The starting design is an antibody variable fragment set against a bacterial DUF1820 domain-containing protein.

Target: MSKPRQIYKVIFLNNGKVYELYASHIYQSELYGFIEVEAFLFGERAQMVVDPSEERLKNEFAGVQRSFIPLHAVIRIDEVEKEGISKISEAGGSNVSAFPMPLGPGGKKS

Starting design: VH: EVQLVESGGGLVQPGGSLRLSCAASEISFSNSTLRWVRQAPGKGLEWVSDIFRRGTTRYADSVKGRFSISRDNSKNTMYLQMSDLRAEDTAVYYCARGQITQLFALAVWGQGTTVTVSS VL: DIQMTQSPASLSASVGDRVTISCQASQDISYFLNWYQHKPGRAPKLLIFDTSRLHTGVPSRFSGSGSGTHFTLTISSLQPEDIATYYCLQLGSETLTFGGGTKVEIK

Computed backbone of the complex, before any changes:
Amino acid sequence: MSKPRQIYKVIFLNNGKVYELYASHIYQSELYGFIEVEAFLFGERAQMVVDPSEERLKNEFAGVQRSFIPLHAVIRIDEVEKEGISKISEAGGSNVSAFPMPLGPGGKKS
Amino acid sequence: EVQLVESGGGLVQPGGSLRLSCAASEISFSNSTLRWVRQAPGKGLEWVSDIFRRGTTRYADSVKGRFSISRDNSKNTMYLQMSDLRAEDTAVYYCARGQITQLFALAVWGQGTTVTVSS
Amino acid sequence: DIQMTQSPASLSASVGDRVTISCQASQDISYFLNWYQHKPGRAPKLLIFDTSRLHTGVPSRFSGSGSGTHFTLTISSLQPEDIATYYCLQLGSETLTFGGGTKVEIK
């Protein structure tokens, strides 16, 4: 069965923070080295449980119809079945990473 | 399972013209960057041309001014109009499409159509 | 434009051998380097994208590494079905450039 709509999760680095957003349209831009992200999805279903990160992102992207994101800042793009909760977090400067390495002693995360 | 089908290849004399088509099934072209790649006999792969979602086009220097790429999203089809053909244009021509989750890598290819430029 | 120098141009190896193919870019292309397998009479097949990410359905004996200007494709244990020509492709500029190819044969 074909799905009526595509949902993408895009993860990118911006100003020292990792953004995880959902959108229905992503394209390769004619502007060299960029992707274009349109039709951002912020969950209407999450009204009873407010996620502070998602509310902050919803406000940040209010009125934005299209974002041009540098391709080298893109960490990952996944096609997903369901929209999740948008997130913003600090980019890691600690020894915690996506690599399979032991975590260091407990301490502050960057 | 091939999602892209090229057609329109054949034998043509030098200086002649030929129009290649690339049709998609089960997937829409409307949001995709579409590309032509060719391989001359005994040679490697060579990028030929791109057309972006909004119609911007790019060409390799070897074909600039002689080839024209276009798309008709309502027919889910891409075209390559080749003019002033030369012996060095003899090749198998592939259409290819980038996929978003592979950061627009050429993940989907057709099986190719053969163009032979000979007197 | 960015030139891609691929080596070796051909190689012969035994089943089970480790095979390494390299590509050198004339300019820094960050991680925007893909690897393709091409068998005669078939469409090219994506193996590795973004330097090291394995495309769905590709056997885990294939791996990629590198950054900047030097990149490698490794086949950890060569199999008979791996007979093909292998190409790198740079996507780090406005134009796309394939390497010259590496023909892999079983001796």
């Amino acid at each position: 069965m074909s799905k009526p709509r595509q949902i993408y999760k895009v993860i990118f680095l911006n100003n020292g923070k990792v953004y995880e957003l959902y959108a229905s349209h992503i394209y390769q831009s004619e502007l060299y080295g960029f992707i274009e992200v349109e039709a951002f999805l912020f969950g209407e279903r999450a009204q009873m449980v407010v996620d502070p990160s998602e509310e902050r992102l919803k406000n940040e992207f209010a009125g934005v119809q299209r974002s041009f994101i540098p391709l080298h800042a893109v960490i990952r793009i996944d096609e997903v079945e369901k929209e999740g909760i948008s997130k913003i977090s600090e980019a890691g400067g600690s020894n915690v990473s996506a690599f399979p390495m032991p975590l260091g002693p407990g301490g502050k995360k960057s | 399972e091939v999602q892209l089908v090229e057609s329109g290849g054949g034998l043509v004399q030098p200086g002649g013209s030929l129009r290649l088509s690339c049709a998609a099934s089960e997937i829409s072209f409307s949001n995709s960057t579409l590309r032509w790649v060719r391989q001359a006999p005994g040679k490697g792969l060579e990028w030929v041309s791109d057309i972006f979602r909004r119609g911007t086009t790019r060409y390799a220097d070897s074909v600039k001014g002689r080839f024209s790429i276009s798309r008709d999203n309502s027919k889910n089809t891409m075209y390559l109009q080749m003019s002033d053909l030369r012996a060095e244009d003899t090749a198998v021509y592939y259409c290819a499409r980038g996929q978003i989750t592979q950061l627009f890598a050429l993940a989907v290819w057709g099986q190719g159509t053969t163009v032979t430029v000979s007197s | 434009d960015i030139q891609m120098t691929q080596s070796p141009a051909s190689l012969s190896a035994s089943v089970g051998d480790r095979v390494t193919i390299s590509c050198q870019a004339s300019q820094d292309i960050s991680y925007f380097l893909n690897w393709y397998q091409h068998k005669p009479g078939r469409a090219p097949k994506l193996l590795i994208f973004d330097t090291s990410r394995l495309h769905t359905g590709v056997p885990s004996r294939f791996s990629g590494s590198g950054s900047g200007t030097h990149f490698t494709l490794t086949i950890s244990s060569l199999q008979p079905e791996d007979i093909a020509t292998y190409y790198c492709l740079q996507l780090g500029s406005e134009t796309l450039t394939f390497g010259g190819g590496t023909k892999v044969e079983i001796k």

H: and L: mark the binder's heavy and light chains, each numbered sequentially, and unprefixed residues belong to the target. Heavy loops CDR-H1 and CDR-H2 lie along Tyr27 to Glu30, while CDR-H3 covers a largely hydrophobic surface including Tyr8, Ile26, Ile35 and Ile77. The light chain meets Tyr32, Leu71 and His72.

All structures and binding effects here are computed rather than measured. Each mutant is compared with the parent, the best design up to that point.

## H:54 and L:31

Problem: What happens when H:p.Arg54Lys in CDR-H2 joins L:p.Tyr31His in CDR-L1?

Solution: The mutant is predicted to bind far better and becomes the parent. H:Lys54 trades arginine's salt bridge with Glu36 for packing and a backbone hydrogen bond with Glu30, still near the positive Arg66. L:His31 rests against Phe99, a ring-to-ring contact where tyrosine had no steady partner. This mutant alone cannot divide the credit.

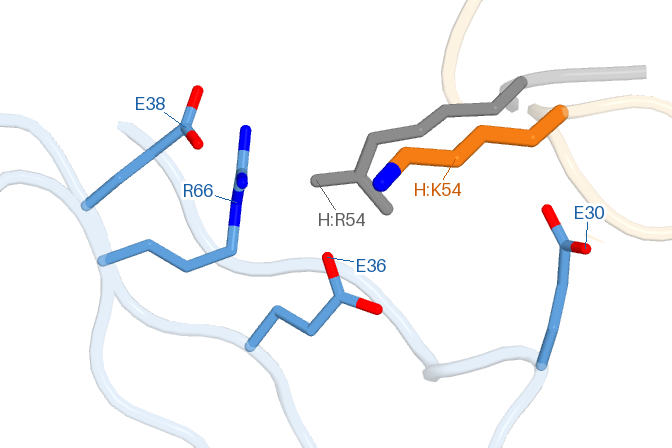
H:p.Arg54Lys near Glu30, Glu36, Glu38 and Arg66, with the old side chain gray, the new one orange and target residues blue. In every panel, a dashed line is a polar contact in that particular model; some don't hold up in repeat predictions, and the text doesn't count them.

## Leucine at H:104

Problem: How does H:p.Phe104Leu in CDR-H3 fare?

Solution: Predicted binding is about unchanged, so the parent stays. Phenylalanine spans Ile26, Tyr27, Gln28 and Ile35, whereas leucine keeps only Gln28. The binder shifts, and new backbone hydrogen bonds from H:Arg53 and H:Thr56 to Glu30 may compensate.

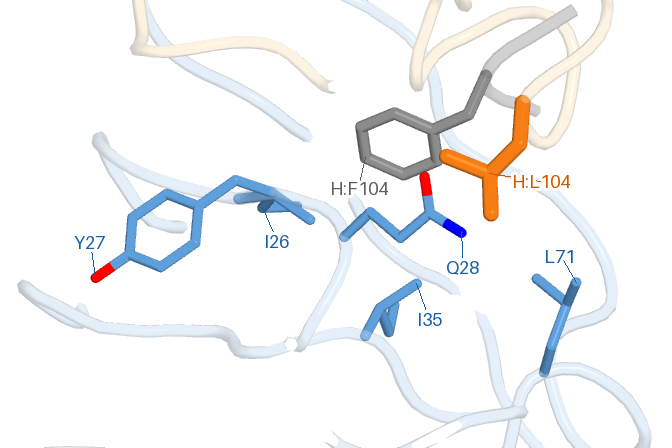
H:p.Phe104Leu with Ile26, Tyr27, Gln28, Ile35 and Leu71.

## L:32 and L:91

Problem: What do L:p.Phe32Leu in CDR-L1 and L:p.Leu91His in CDR-L3 do together?

Solution: The pair is predicted to improve binding, and both swaps carry forward. L:Leu32 sits against Leu71 and His72 as phenylalanine did, so that contact needs no ring. L:His91 grazes Tyr32, as leucine did, and now Leu71 too. H:Thr56 gains a backbone hydrogen bond to Glu30, but these modest changes single out neither swap.

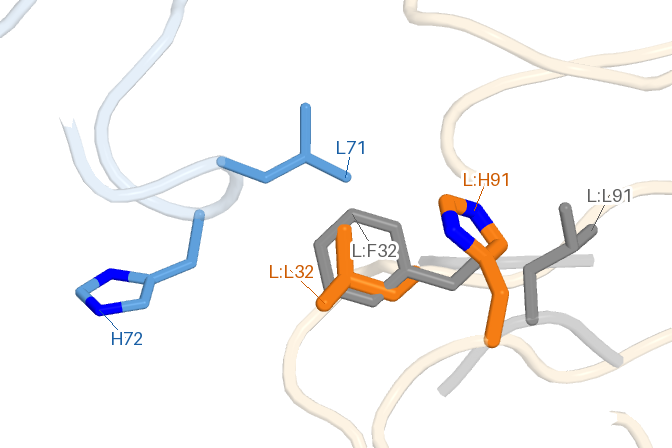
L:p.Phe32Leu and L:p.Leu91His beside Leu71 and His72.

## Threonine at H:104

Problem: What is the effect of H:p.Phe104Thr?

Solution: It underperforms the parent in silico. Short, polar threonine makes no lasting contact where the ring covered Ile26, Tyr27, Gln28 and Ile35. Losing that cover seems to outweigh new packing by H:Thr101 on Tyr8 and H:Leu103 on Val74.

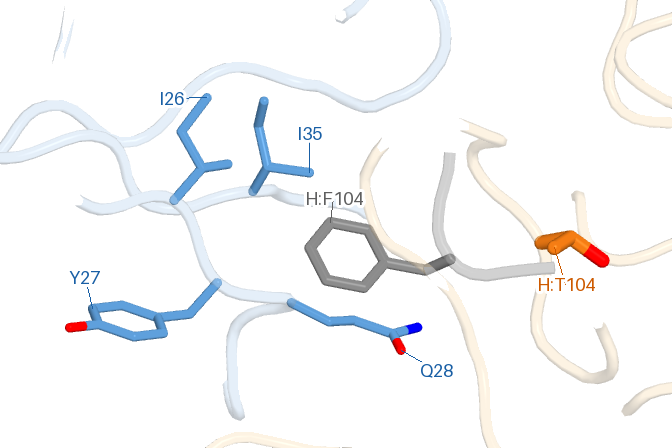
H:p.Phe104Thr with Ile26, Tyr27, Gln28 and Ile35.

## H:52 and L:92

Problem: What follows from H:p.Phe52Thr in CDR-H2 plus L:p.Gly92Ile in CDR-L3?

Solution: This mutant is predicted to bind worse. H:Thr52 hydrogen-bonds to Glu30 but gives up the ring's contact with Gln28 and Ser29. L:Ile92 loses glycine's backbone hydrogen bond to Tyr32. The binder also moves, taking H:Ile100 and H:Leu103 off Ile77. Either swap could be responsible.

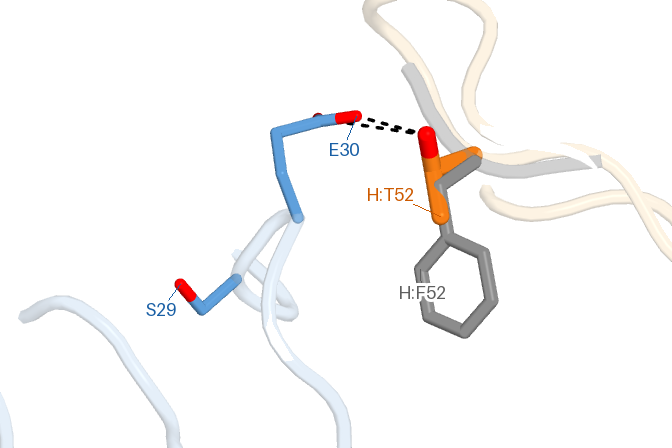
H:p.Phe52Thr near Ser29 and Glu30, with the old binder overlaid on the new pose.

## Tyrosine at H:55

Problem: Does H:p.Gly55Tyr in CDR-H2 change anything?

Solution: It scores level with the parent and is not kept. Tyrosine, like glycine, only brushes Glu30, so its bulk adds little interface. H:Phe52 leaves Gln28 and H:Lys54 loses its backbone bond to Glu30, at no evident cost.

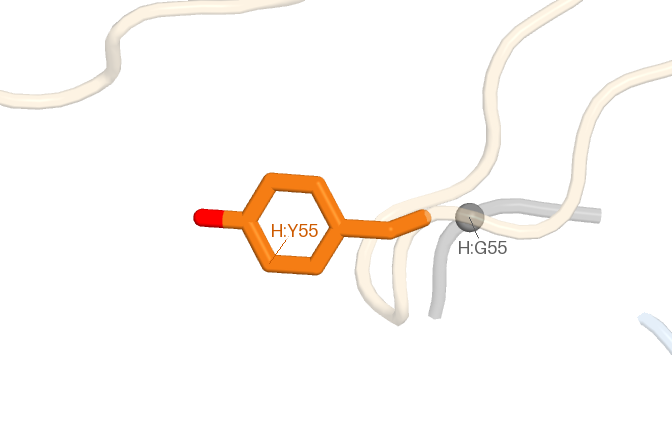
H:p.Gly55Tyr, with no target residue close enough to draw.

## Glycine at H:54 and H:104

Problem: How do H:p.Lys54Gly and H:p.Phe104Gly play out together?

Solution: They are predicted to impair binding. With the side chains gone, H:54 only skims Glu30, and H:104 retains just a faint touch on Gln28. The salt bridge from H:Arg53 to Glu36 also disappears. The loss fits the threonine result at H:104, though either glycine may contribute.

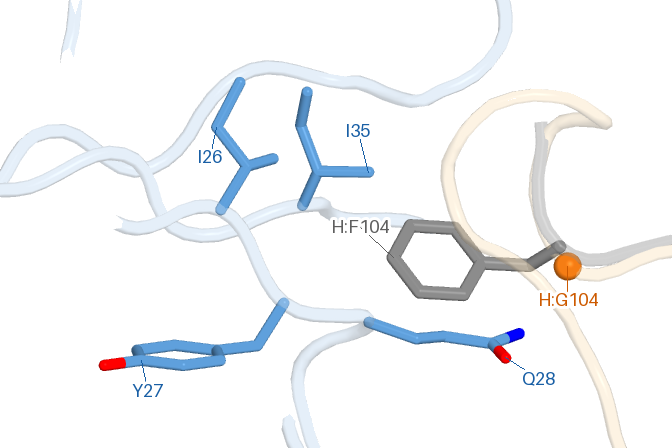
H:p.Phe104Gly with Ile26, Tyr27, Gln28 and Ile35.

## Phenylalanine at H:31

Problem: What does H:p.Asn31Phe do in CDR-H1?

Solution: Computed binding holds steady, and the parent remains. Both side chains lie against Tyr27, and the larger ring finds no additional partner.

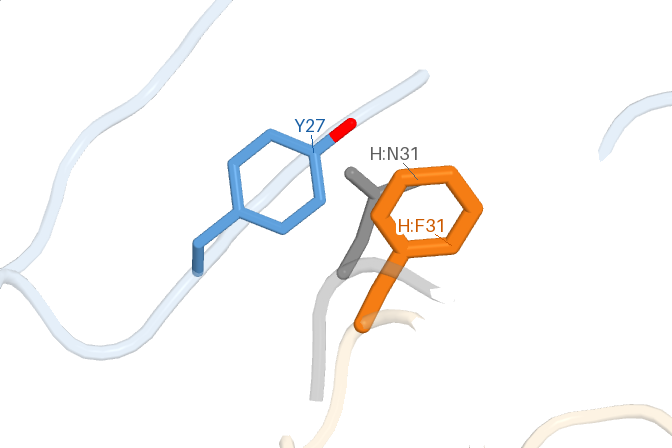
H:p.Asn31Phe beside Tyr27.

## H:31 and H:103

Problem: What comes of combining H:p.Asn31Asp with H:p.Leu103Tyr in CDR-H3?

Solution: The mutant scores far below the parent. H:Asp31 still meets Tyr27. H:Tyr103 keeps leucine's contact with Ile77, adds Leu71 and Val74, and hydrogen-bonds to the backbone of Val74 and Ile75. H:Thr56 loses its backbone bond to Glu30, but the contacts do not explain so large a drop. The new charge and the added bulk both remain suspects.

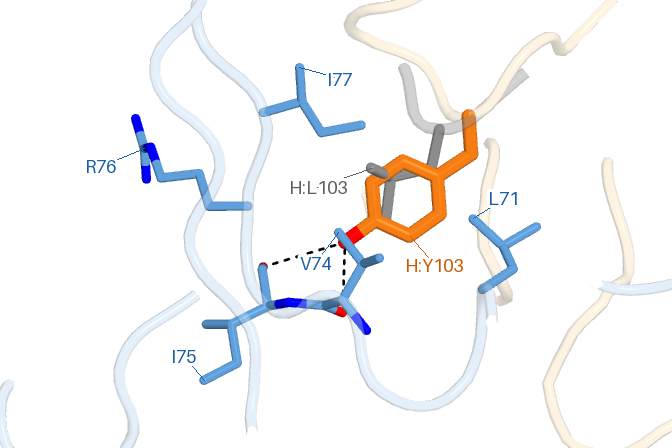
H:p.Leu103Tyr among Leu71, Val74, Ile75, Arg76 and Ile77.

## Alanine at H:53

Problem: How does the design respond to H:p.Arg53Ala in CDR-H2?

Solution: It is predicted to bind worse. Alanine keeps Tyr27 but loses the salt bridge to Glu36 and the backbone bond to Glu30. H:Lys54 takes over Glu36 and abandons Glu30, while H:Thr56 loses its backbone bond there too. Arginine apparently helps the loop engage both acids, despite like-charged Arg66 nearby.

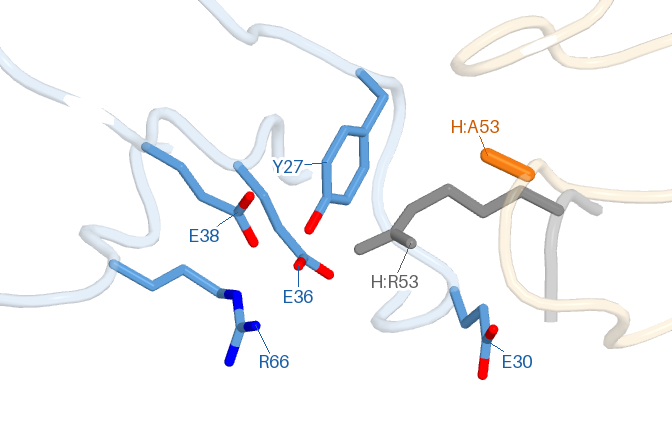
H:p.Arg53Ala with Tyr27, Glu30, Glu36, Glu38 and Arg66.

## H:55 and L:32

Problem: Where does pairing H:p.Gly55Arg with L:p.Leu32Tyr lead?

Solution: The pair underperforms in silico by a wide margin. H:Arg55 comes no closer to pairing with Glu30 than a slight touch, and L:Tyr32 holds Leu71 but loses His72. The pose changes, pulling H:Ile100 and H:Leu103 away from Ile77. Uncovering that hydrophobic residue may be costly, though neither swap can be blamed alone.

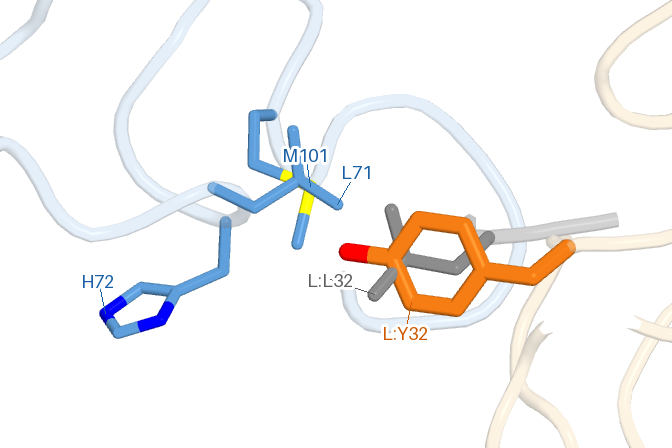
L:p.Leu32Tyr near Leu71, His72 and Met101.

## H:56 and H:58

Problem: What results from H:p.Thr56Pro with H:p.Arg58Tyr, both in CDR-H2?

Solution: Together they are predicted to impair binding. Proline, lacking a hydroxyl and an amide hydrogen, stays against Glu30 but loses threonine's hydrogen bonds to it. H:Tyr58 settles on Tyr32, which arginine hardly reached, while the binder shifts and H:Arg35 loses its bond to Gln28. The missing polar contacts are a plausible cause, but the swaps are not separated.

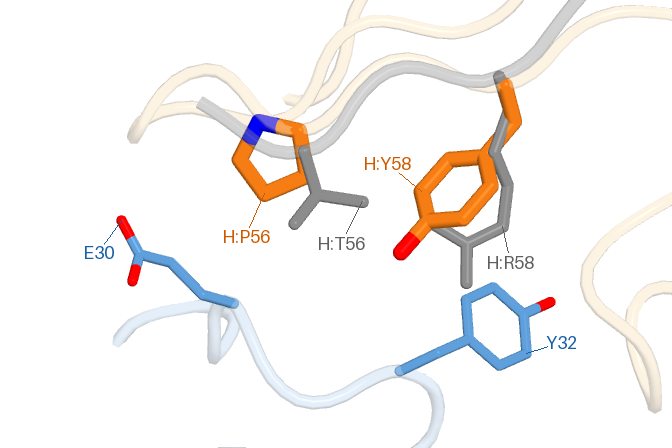
H:p.Thr56Pro and H:p.Arg58Tyr with Glu30 and Tyr32.

## Leucine at H:102

Problem: What difference does H:p.Gln102Leu make in CDR-H3?

Solution: This mutant outperforms the parent in silico and replaces it. Neither residue contacts the target consistently, so the effect is probably indirect. Neighboring H:Thr101 gains packing on Tyr8, while H:Phe52 loses Gln28. Leucine may subtly reshape the loop, but the contacts leave the reason open.

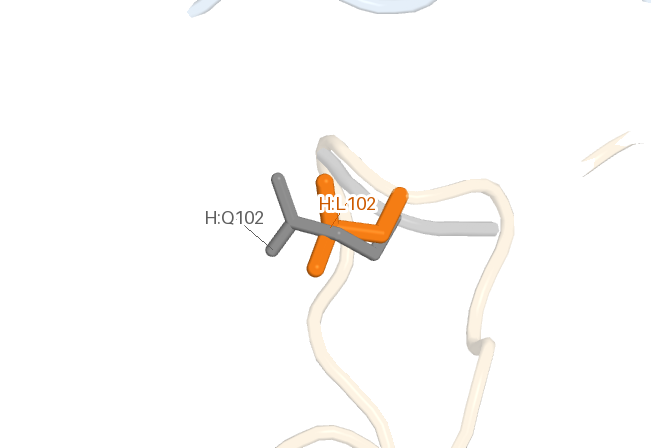
H:p.Gln102Leu, with no target residue near enough to show.

## Arginine at H:54

Problem: What happens on restoring the original residue with H:p.Lys54Arg?

Solution: Predicted binding is essentially the same, so lysine stays. Arginine replaces lysine's packing and backbone bond at Glu30 with salt bridges to Glu30 and Glu36, while L:Ser93 loses its bond to Tyr32. The tie suggests that L:His31 drove the first mutant's gain, although the background has since changed.

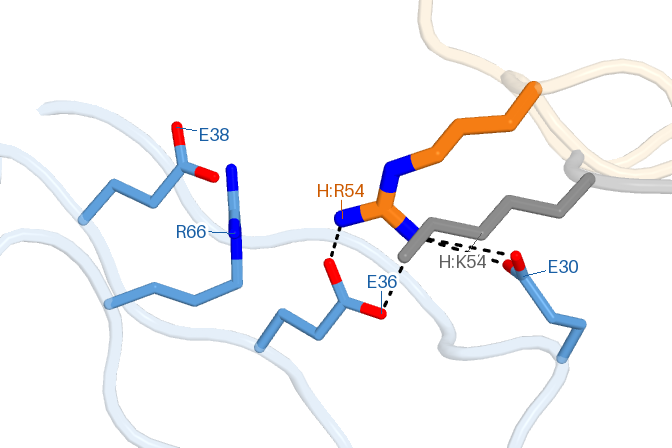
H:p.Lys54Arg with Glu30, Glu36, Glu38 and Arg66.

## H:104 and L:30

Problem: How does H:p.Phe104Val fare alongside L:p.Ser30Gly in CDR-L1?

Solution: The mutant scores below the parent. Valine reaches only Gln28, and H:Thr101 slips off Glu79. L:Gly30 still grazes His72 but loses serine's slight contact with Pro102. A side chain too short at H:104 fits the earlier results, yet leucine had the same lone partner without penalty, and the glycine may also matter.

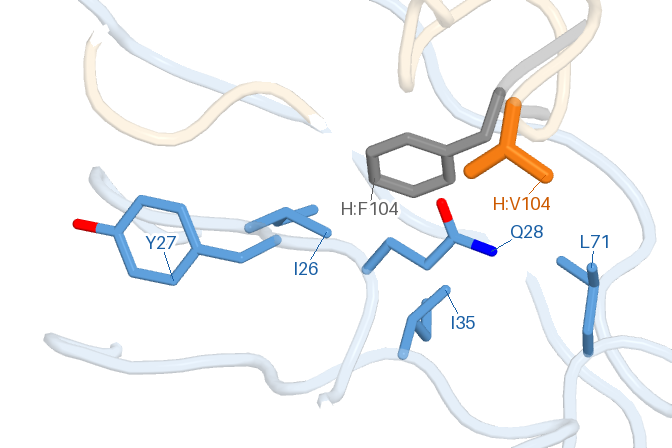
H:p.Phe104Val with Ile26, Tyr27, Gln28, Ile35 and Leu71.

## What the target wants

The best design carries H:p.Arg54Lys, H:p.Gln102Leu, L:p.Tyr31His, L:p.Phe32Leu and L:p.Leu91His. It is predicted to bind far better than the start, with a confidently modelled interface.

Final design: VH: EVQLVESGGGLVQPGGSLRLSCAASEISFSNSTLRWVRQAPGKGLEWVSDIFRKGTTRYADSVKGRFSISRDNSKNTMYLQMSDLRAEDTAVYYCARGQITLLFALAVWGQGTTVTVSS VL: DIQMTQSPASLSASVGDRVTISCQASQDISHLLNWYQHKPGRAPKLLIFDTSRLHTGVPSRFSGSGSGTHFTLTISSLQPEDIATYYCLQHGSETLTFGGGTKVEIK

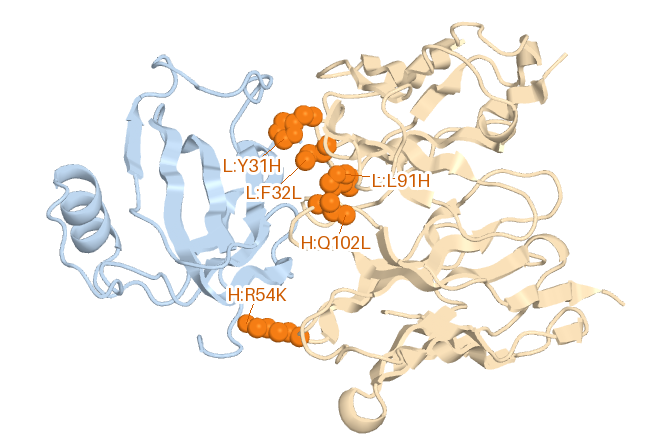
The whole final complex, with the target pale blue, the binder pale orange and side chains that differ from the start as orange spheres.

The predictions favor a large hydrophobic residue at H:104, either phenylalanine or leucine, with H:Ile100 and H:Leu103 covering Ile77. Just off the interface, they prefer leucine to glutamine at H:102. Facing Glu30 and Glu36, they favor arginine at H:53 and accept lysine or arginine at H:54. Aromatic H:Phe52 and hydrogen-bonding H:Thr56 look worth keeping, though each was changed only in a pair.

On the light chain, the models favor L:His31 against His72 and Phe99, and the pairing of L:Leu32 with L:His91 near Leu71. The backbone of L:92 to L:94 holds Tyr32.

The predictions argue against small residues at H:104, removing the H:53 arginine, and combinations that pull CDR-H3 off Ile77. Aromatic bulk at H:31 or H:55 brings no computed benefit, and extra contacts alone do not guarantee one.